Tuning an antibody Fv against a mycobacterial carboxymethylenebutenolidase

The target is carboxymethylenebutenolidase from Mycolicibacterium moriokaense, possibly just one domain of it: MQATATHDLAALWDAHCRYEFETRDVDATMVTMVAEPYVNHIPTMTGGVGFDKLRDFYANHFVGVNPPDFELVPVSRTVGESSVVDELVARFTHTTYIDWMPPGIEPTGRTVEIPLVAIVKFEGDKLVHEHIYWTKPACSCSWACSKPVLPGDCPSPAPKPRTRCSIPPCQATH

The starting Fv, numbered sequentially along each chain: VH: QVQLQQSDAELVKPGASVKISCKASGYTFTDDTFHWVKQKPEQGLEWIGYILPLFDYTKYNEKFKGKATLTADKSSSTAYMQLNSLTSEDSAVYFCKMKFGGYWGQGTTLTVSS VL: DIVMTQSQKFMSTSLGNRVSVTCKASQNVKQLIAWFQQKPGQSPKTLIYSASNRYSGVPDRFTGSGSGTDFTLTINNVQSEDLAEYFCQQTGNSSYTFGGGTKLEIK

Predicted starting complex, target first:
């Protein structure tokens, strides 16, 4: 009976991601959200606050701009009462200029895999905000390994925004 | 396997209304966007609108606002398009399609004739 | 509304050849373009979405390319079953406009 207040947040978040990355429909993406939502990609402080700014961000910097093969590979998911924490690997071929990630990098043609976490908050059946985090793997064959790292440590979280982890030996390719 | 089955051809008089159905099978109905498209032989393809069944949200081509009304019945996995105040200009084949899988219904021919 | 122009209404080719169907948008649509095939007497079939992604079951001899305003559907090694009309559609704004179509003949 009172379960009518329970929403399938995983399904709502899945729909948001499908509109965002698969159908690539900005208006459908916005429909999943409250009247004044926000998205913040924390490592670069990119996204939008409020309906108009966020819609503009999706339209001009994100939905139609991301490489067409951009894929979110699931790792783990925790569903709370009003939130979802989604651990993912973003996978794509770097064929477009992606200015909401590290800016100034021309398309390299390389396959990119970046671990990331999406922390999303819901009000009822509508998404209120997203906080998206990622970091460069120290030994990944992705472009994310180009940032400065702490000497000799991985995974030693630095107090600065850049972090390198301790990892098995691997080599950058390309 | 995914299948979109549309209702049968219609022959109607001017001024009437018609409701065309599009039943989805082999797929979770609420997972996709359902589009409607009009095709006239000499005028090509026109997008009418879509519905998101999960959010009960519709979006229309401005040209078809007031002409078309899109609805969905989740319990029967069926999308509907109602066309009102029919004229001979509405005579066409109408398709539904799903965006994710790229599947199209077989089309419903509407003939508006006195 | 964004106008989608397919400047060649008819194209003729031979089996095994390579053909390119073009589509031009009146304004920047990023990569928000789909390509459709419609054989005579049949419903359209979606070939390509997001400019370059093939739907499952579409042969790899169909490739899509382009970004911004200029887009191309390339058919390599043309087969007899490729006799069809090909349409582009933009999904970059709310009008979701189709191109006028290109009829491919196999001689």

Every structure here is computed, and every verdict on binding comes from a prediction of the interface, not a measurement.

The first variant combines heavy-chain Y50F and F55G, and predicted binding falls far below that of the starting design. Both positions are in CDR-H2. Y50 loses the hydroxyl that hydrogen-bonded to the target's D25, and the new phenylalanine rests against V31. Glycine removes a ring that covered a largely hydrophobic helical patch, the target's L12, A15, Y19, V31 and T32, and only grazes D125 as the antibody shifts. Either loss could be costly. The starting design remains the running best.

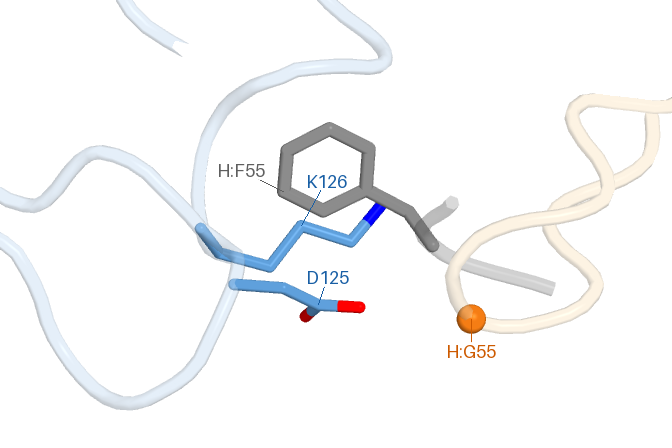
Heavy-chain F55G near the target's D125 and K126, with the old binder laid onto the new pose, the old side chain in gray, the new residue in orange and target residues in blue. Throughout, dashed lines are the polar contacts of just the one model drawn; some don't hold up in repeat predictions, and the text doesn't count them.

With heavy-chain K99H and light-chain N93S in place, the binder is predicted to bind better. In CDR-H3, histidine still lies against the target's T23 but gives up the lysine's hydrogen bond to its backbone. Light-chain position 93 has no steady contact either way. Elsewhere, heavy-chain K59 adds a salt bridge to the target's D25, which may help, though neither mutation can take the credit alone. This becomes the running best.

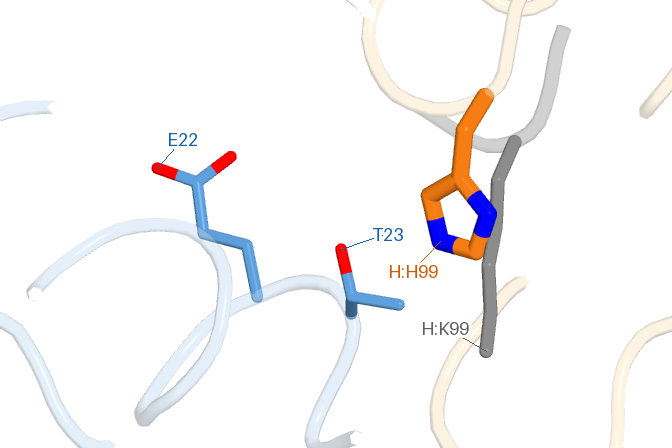
Heavy-chain K99H beside the target's E22 and T23.

Under heavy-chain T30Y and Y50I, predicted affinity moves downward. The new tyrosine in CDR-H1 reaches the target's A11, but isoleucine cannot hydrogen-bond to D25 as Y50 did, and hardly reaches it. The salt bridge from heavy-chain K59 to that aspartate goes too. A plausible reading is that a little extra packing does not repay taking polar partners away from a carboxylate. Both mutations are dropped.

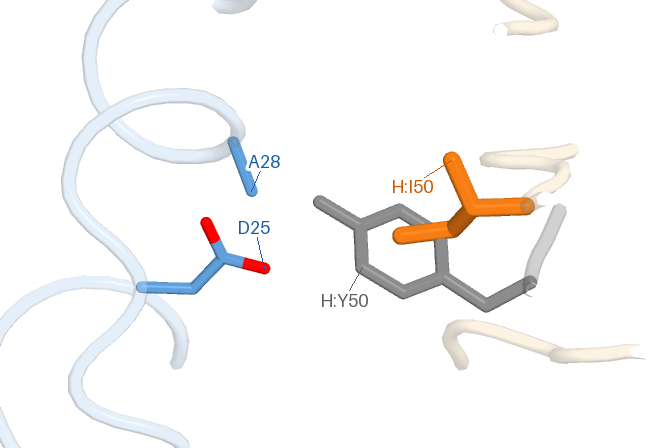
Heavy-chain Y50I with the target's D25 and A28.

Given light-chain Y49N, the binder is expected to bind about as before. This framework tyrosine only brushed the target's E22, and asparagine makes no lasting contact, so little seems to be at stake here in this pose. Other contacts come and go with no net benefit, and the running best keeps Y49.

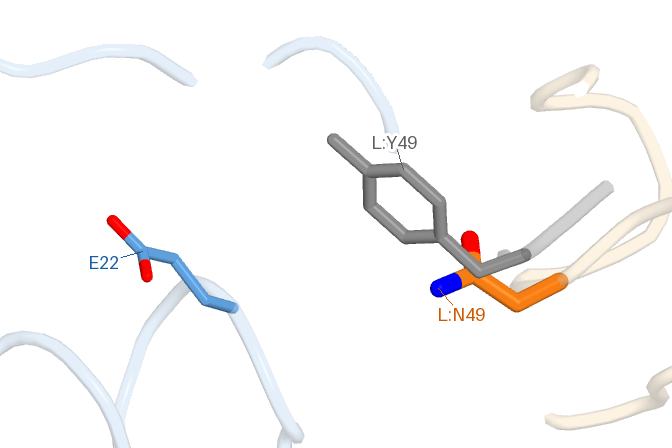
Light-chain Y49N near the target's E22.

After heavy-chain Y57L together with light-chain Q31L, L32T and Y49F, predicted binding is greatly reduced. In the running best, heavy-chain Y57 lies against the target's V31. In CDR-L1, Q31 hydrogen-bonds to the target's R24 and touches P68, while L32 also leans on R24. The variant alters both sides of the interface at once, and the model cannot place it reliably, so there are no new contacts to interpret. None of the mutations is kept.

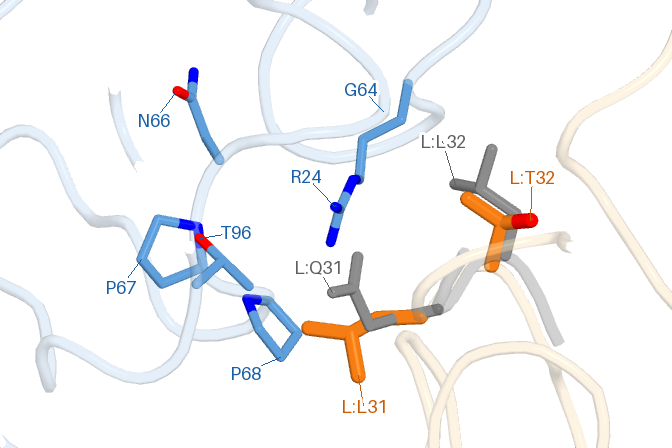
Light-chain Q31L and L32T laid onto the earlier pose, near the target's R24, G64 and N66 to P68.

With heavy-chain Y57W alone, the binder is predicted to bind far worse. Again no dependable pose emerges. Tryptophan is still aromatic, but its larger ring may not fit where tyrosine meets the target's V31. Since the variant carrying leucine here also lost its pose, the position may be sensitive to shape as well as hydrophobicity. Y57 stays.

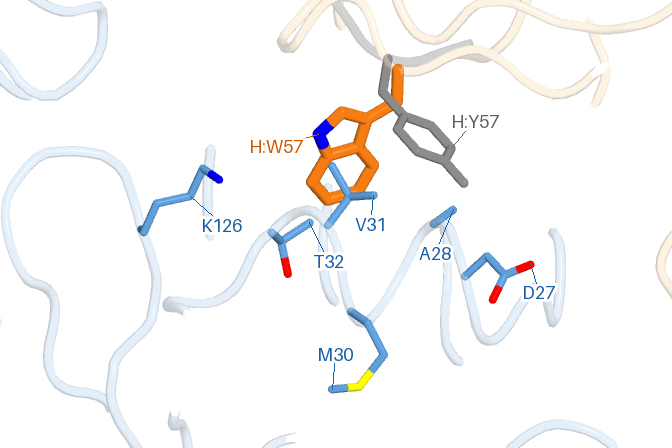
Heavy-chain Y57W laid onto the earlier pose, near the target's D27, A28, M30, V31, T32 and K126.

Under heavy-chain K59R, computed affinity moves upward. This CDR-H2 position forms salt bridges with the target's D25 and D27 both before and after. Arginine's broad guanidinium group may span neighboring carboxylates better than lysine's single amine, although the contacts themselves do not show why it wins. The gain comes even as heavy-chain F100 lets go of the target's R18, Y19 and E22. This is the new running best.

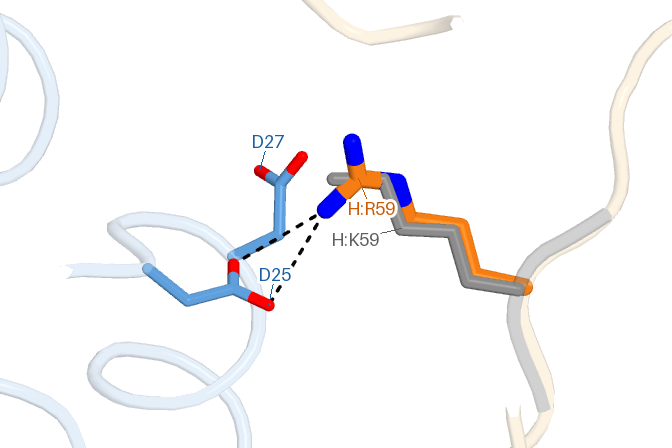
Heavy-chain K59R with the target's D25 and D27.

Given light-chain Q31K, the binder is expected to bind less readily. Glutamine rested against the target's P68, whereas lysine only skims N60, and the antibody adopts a different pose. The long, charged side chain apparently finds nothing to replace the lost packing, and the mutation is set aside.

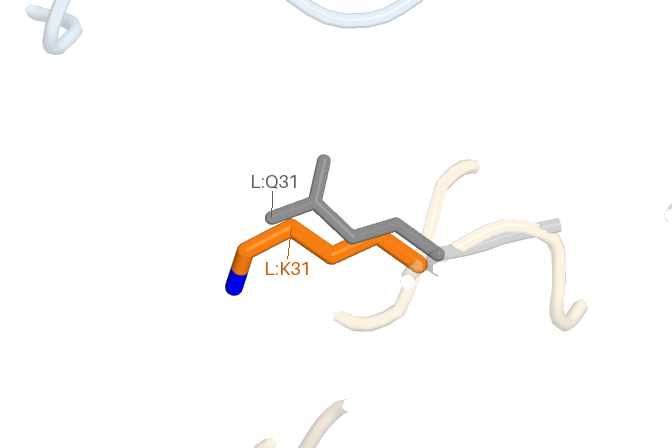
Light-chain Q31K with the old binder laid onto the new pose and no target residue close enough to draw.

Predicted binding after heavy-chain R59K and H99F plus light-chain Q31K and S94T is reduced. In a shifted pose, F99 moves onto the target's R24 and D25, light-chain T94 meets R55, and light-chain K31 just reaches G64. But heavy-chain K59 holds neither of the target's aspartates, Y50 loses its hydrogen bond to D25, and heavy-chain D32 comes close to that same negative charge. Poorer company for the acidic pair probably outweighs a new salt bridge from heavy-chain D31 to the target's R18. The running best stands.

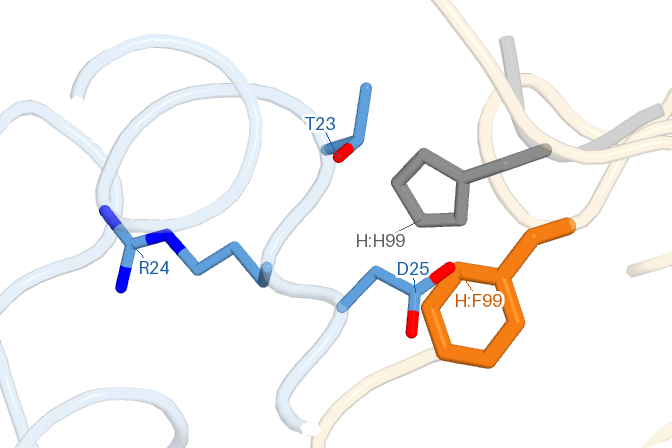
Heavy-chain H99F by the target's T23, R24 and D25, with the old binder laid onto the new pose.

With heavy-chain T30D and F55H and light-chain K30H and Y49N in place, the binder is modelled as binding far worse. It docks differently. The more polar H55 leaves the hydrophobic patch for the target's M33, V34 and A35, and heavy-chain D30 finds no steady partner. Light-chain H30 keeps touching the target's G64 but loses the lysine's hydrogen bond to the A59 backbone, while light-chain N49 now bonds to D25. Losing F55 is a reasonable suspect, as in the first variant, but neither isolates it. Nothing is carried forward.

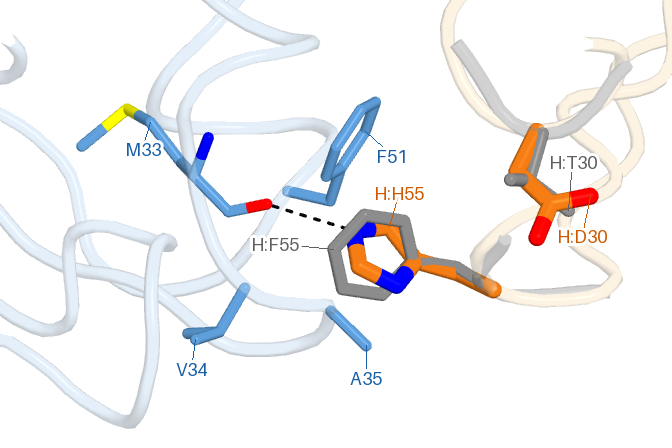
Heavy-chain F55H and T30D with the target's M33, V34, A35 and F51, the old binder laid onto the new pose.

Under heavy-chain F100G and light-chain K30S, Q31K and G92Y, predicted affinity rises. F100 no longer had a steady contact, so removing its ring probably costs little. In CDR-L3, Y92 turns an idle position into a busy one, lying against the target's A59 and N60 and hydrogen-bonding to N60 and, through its backbone, to R55. The short light-chain S30 bonds to the backbone of A59 and N60. Light-chain K31 only grazes G64, and since it hurt on its own it may be a passenger.

The pose shifts as well. Heavy-chain Y50 moves from the target's D25 to D27, heavy-chain T33 takes up D25, and heavy-chain D31 forms a salt bridge with R18. All four mutations enter the running best as a set.

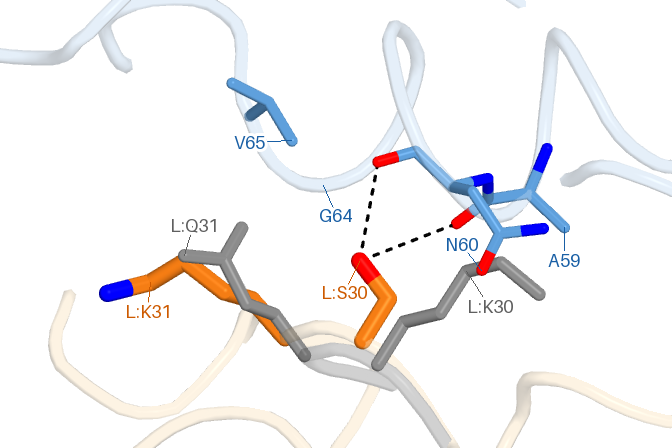
Light-chain K30S and Q31K by the target's A59, N60, G64 and V65, with the old binder laid onto the new pose.

Given heavy-chain Y50W and light-chain N28L, the binder is expected to bind much as before. Tryptophan still lies against the target's D27 but lacks the tyrosine's hydrogen bond, and leucine gives up the asparagine's bond to N60. Those bonds seem dispensable in this pose, perhaps because other residues also hold D27 and N60. With no gain, neither mutation is kept.

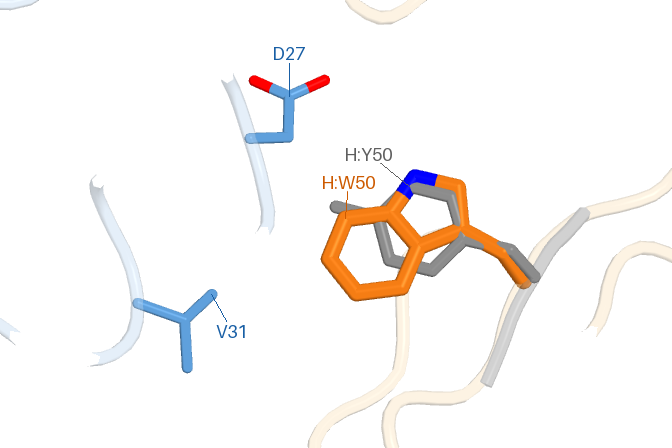
Heavy-chain Y50W with the target's D27 and V31.

Predicted binding after heavy-chain D31E and L52I plus light-chain K31R and N53Y is about unchanged. On the heavy chain, E31 touches the target's R18 without the salt bridge, and I52 keeps A28 and V31 but loses Y19. On the light chain, R31 bonds to the target's G64 backbone and lies along G64 and V65, while Y53 bonds to the N66 backbone and covers P67 and P68. Gains on one chain may cancel losses on the other, and the running best is retained.

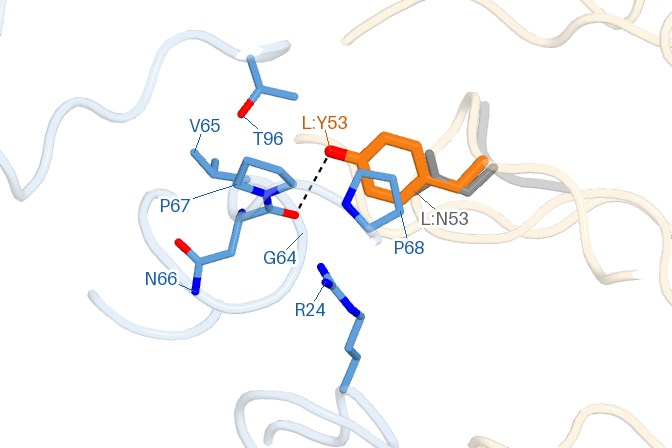
Light-chain N53Y near the target's R24 and G64 to P68.

With heavy-chain H99E, the binder is predicted to bind worse. Histidine was hydrogen-bonding to the backbone of the target's T23 and R24 and resting on D25. Glutamate loses those bonds and puts a negative charge beside D25, where repulsion is likely. Heavy-chain Y50 also loses its bond to the target's D27. H99 stays.

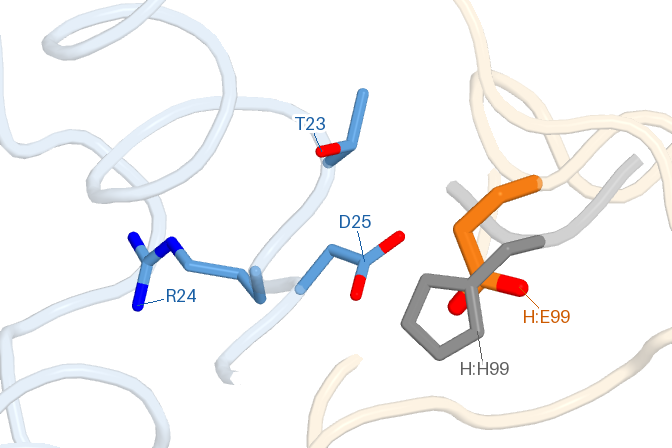
Heavy-chain H99E with the target's T23, R24 and D25.

The best design overall carries heavy-chain K59R, K99H and F100G and light-chain K30S, Q31K, G92Y and N93S. It is predicted to bind far better than the start, with a confidently modelled interface: VH: QVQLQQSDAELVKPGASVKISCKASGYTFTDDTFHWVKQKPEQGLEWIGYILPLFDYTRYNEKFKGKATLTADKSSSTAYMQLNSLTSEDSAVYFCKMHGGGYWGQGTTLTVSS VL: DIVMTQSQKFMSTSLGNRVSVTCKASQNVSKLIAWFQQKPGQSPKTLIYSASNRYSGVPDRFTGSGSGTDFTLTINNVQSEDLAEYFCQQTYSSSYTFGGGTKLEIK

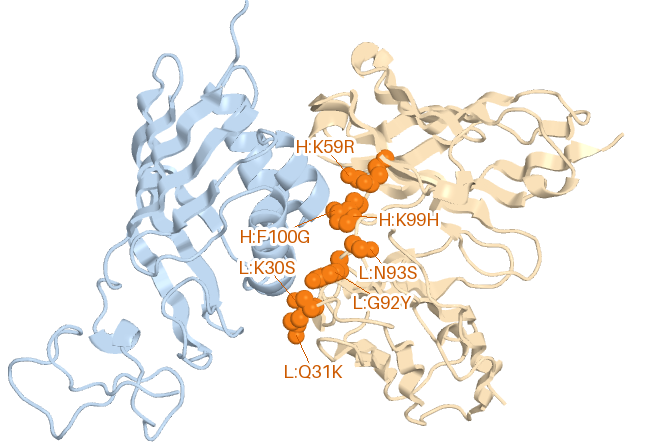
The final complex, with the target in pale blue, the binder in pale orange and the side chains that differ from the start as orange spheres.

For this target, the predictions favor hydrophobic cover over L12, Y19, A28, V31 and T32, supplied by heavy-chain L52, F55 and Y57. They favor polar partners around the target's D25 and D27: heavy-chain T33, Y50 and H99 and light-chain S94 and Y96. Arginine beat lysine at heavy-chain 59, though it has no steady contact in the final pose. The target's R18 pairs with an acid, heavy-chain D31, and the helix running through R55, A59 and N60 suits a small hydrogen-bonding residue at light-chain 30 alongside a tyrosine at 92.

The predictions argue against a negative charge beside the target's D25, tryptophan at heavy-chain 57 and lysine at light-chain 31 as a lone change. Less directly, they argue against a tiny or polar replacement for heavy-chain F55, or a residue at heavy-chain 50 that cannot donate a hydrogen bond, since every such variant fared worse, though always with other mutations present.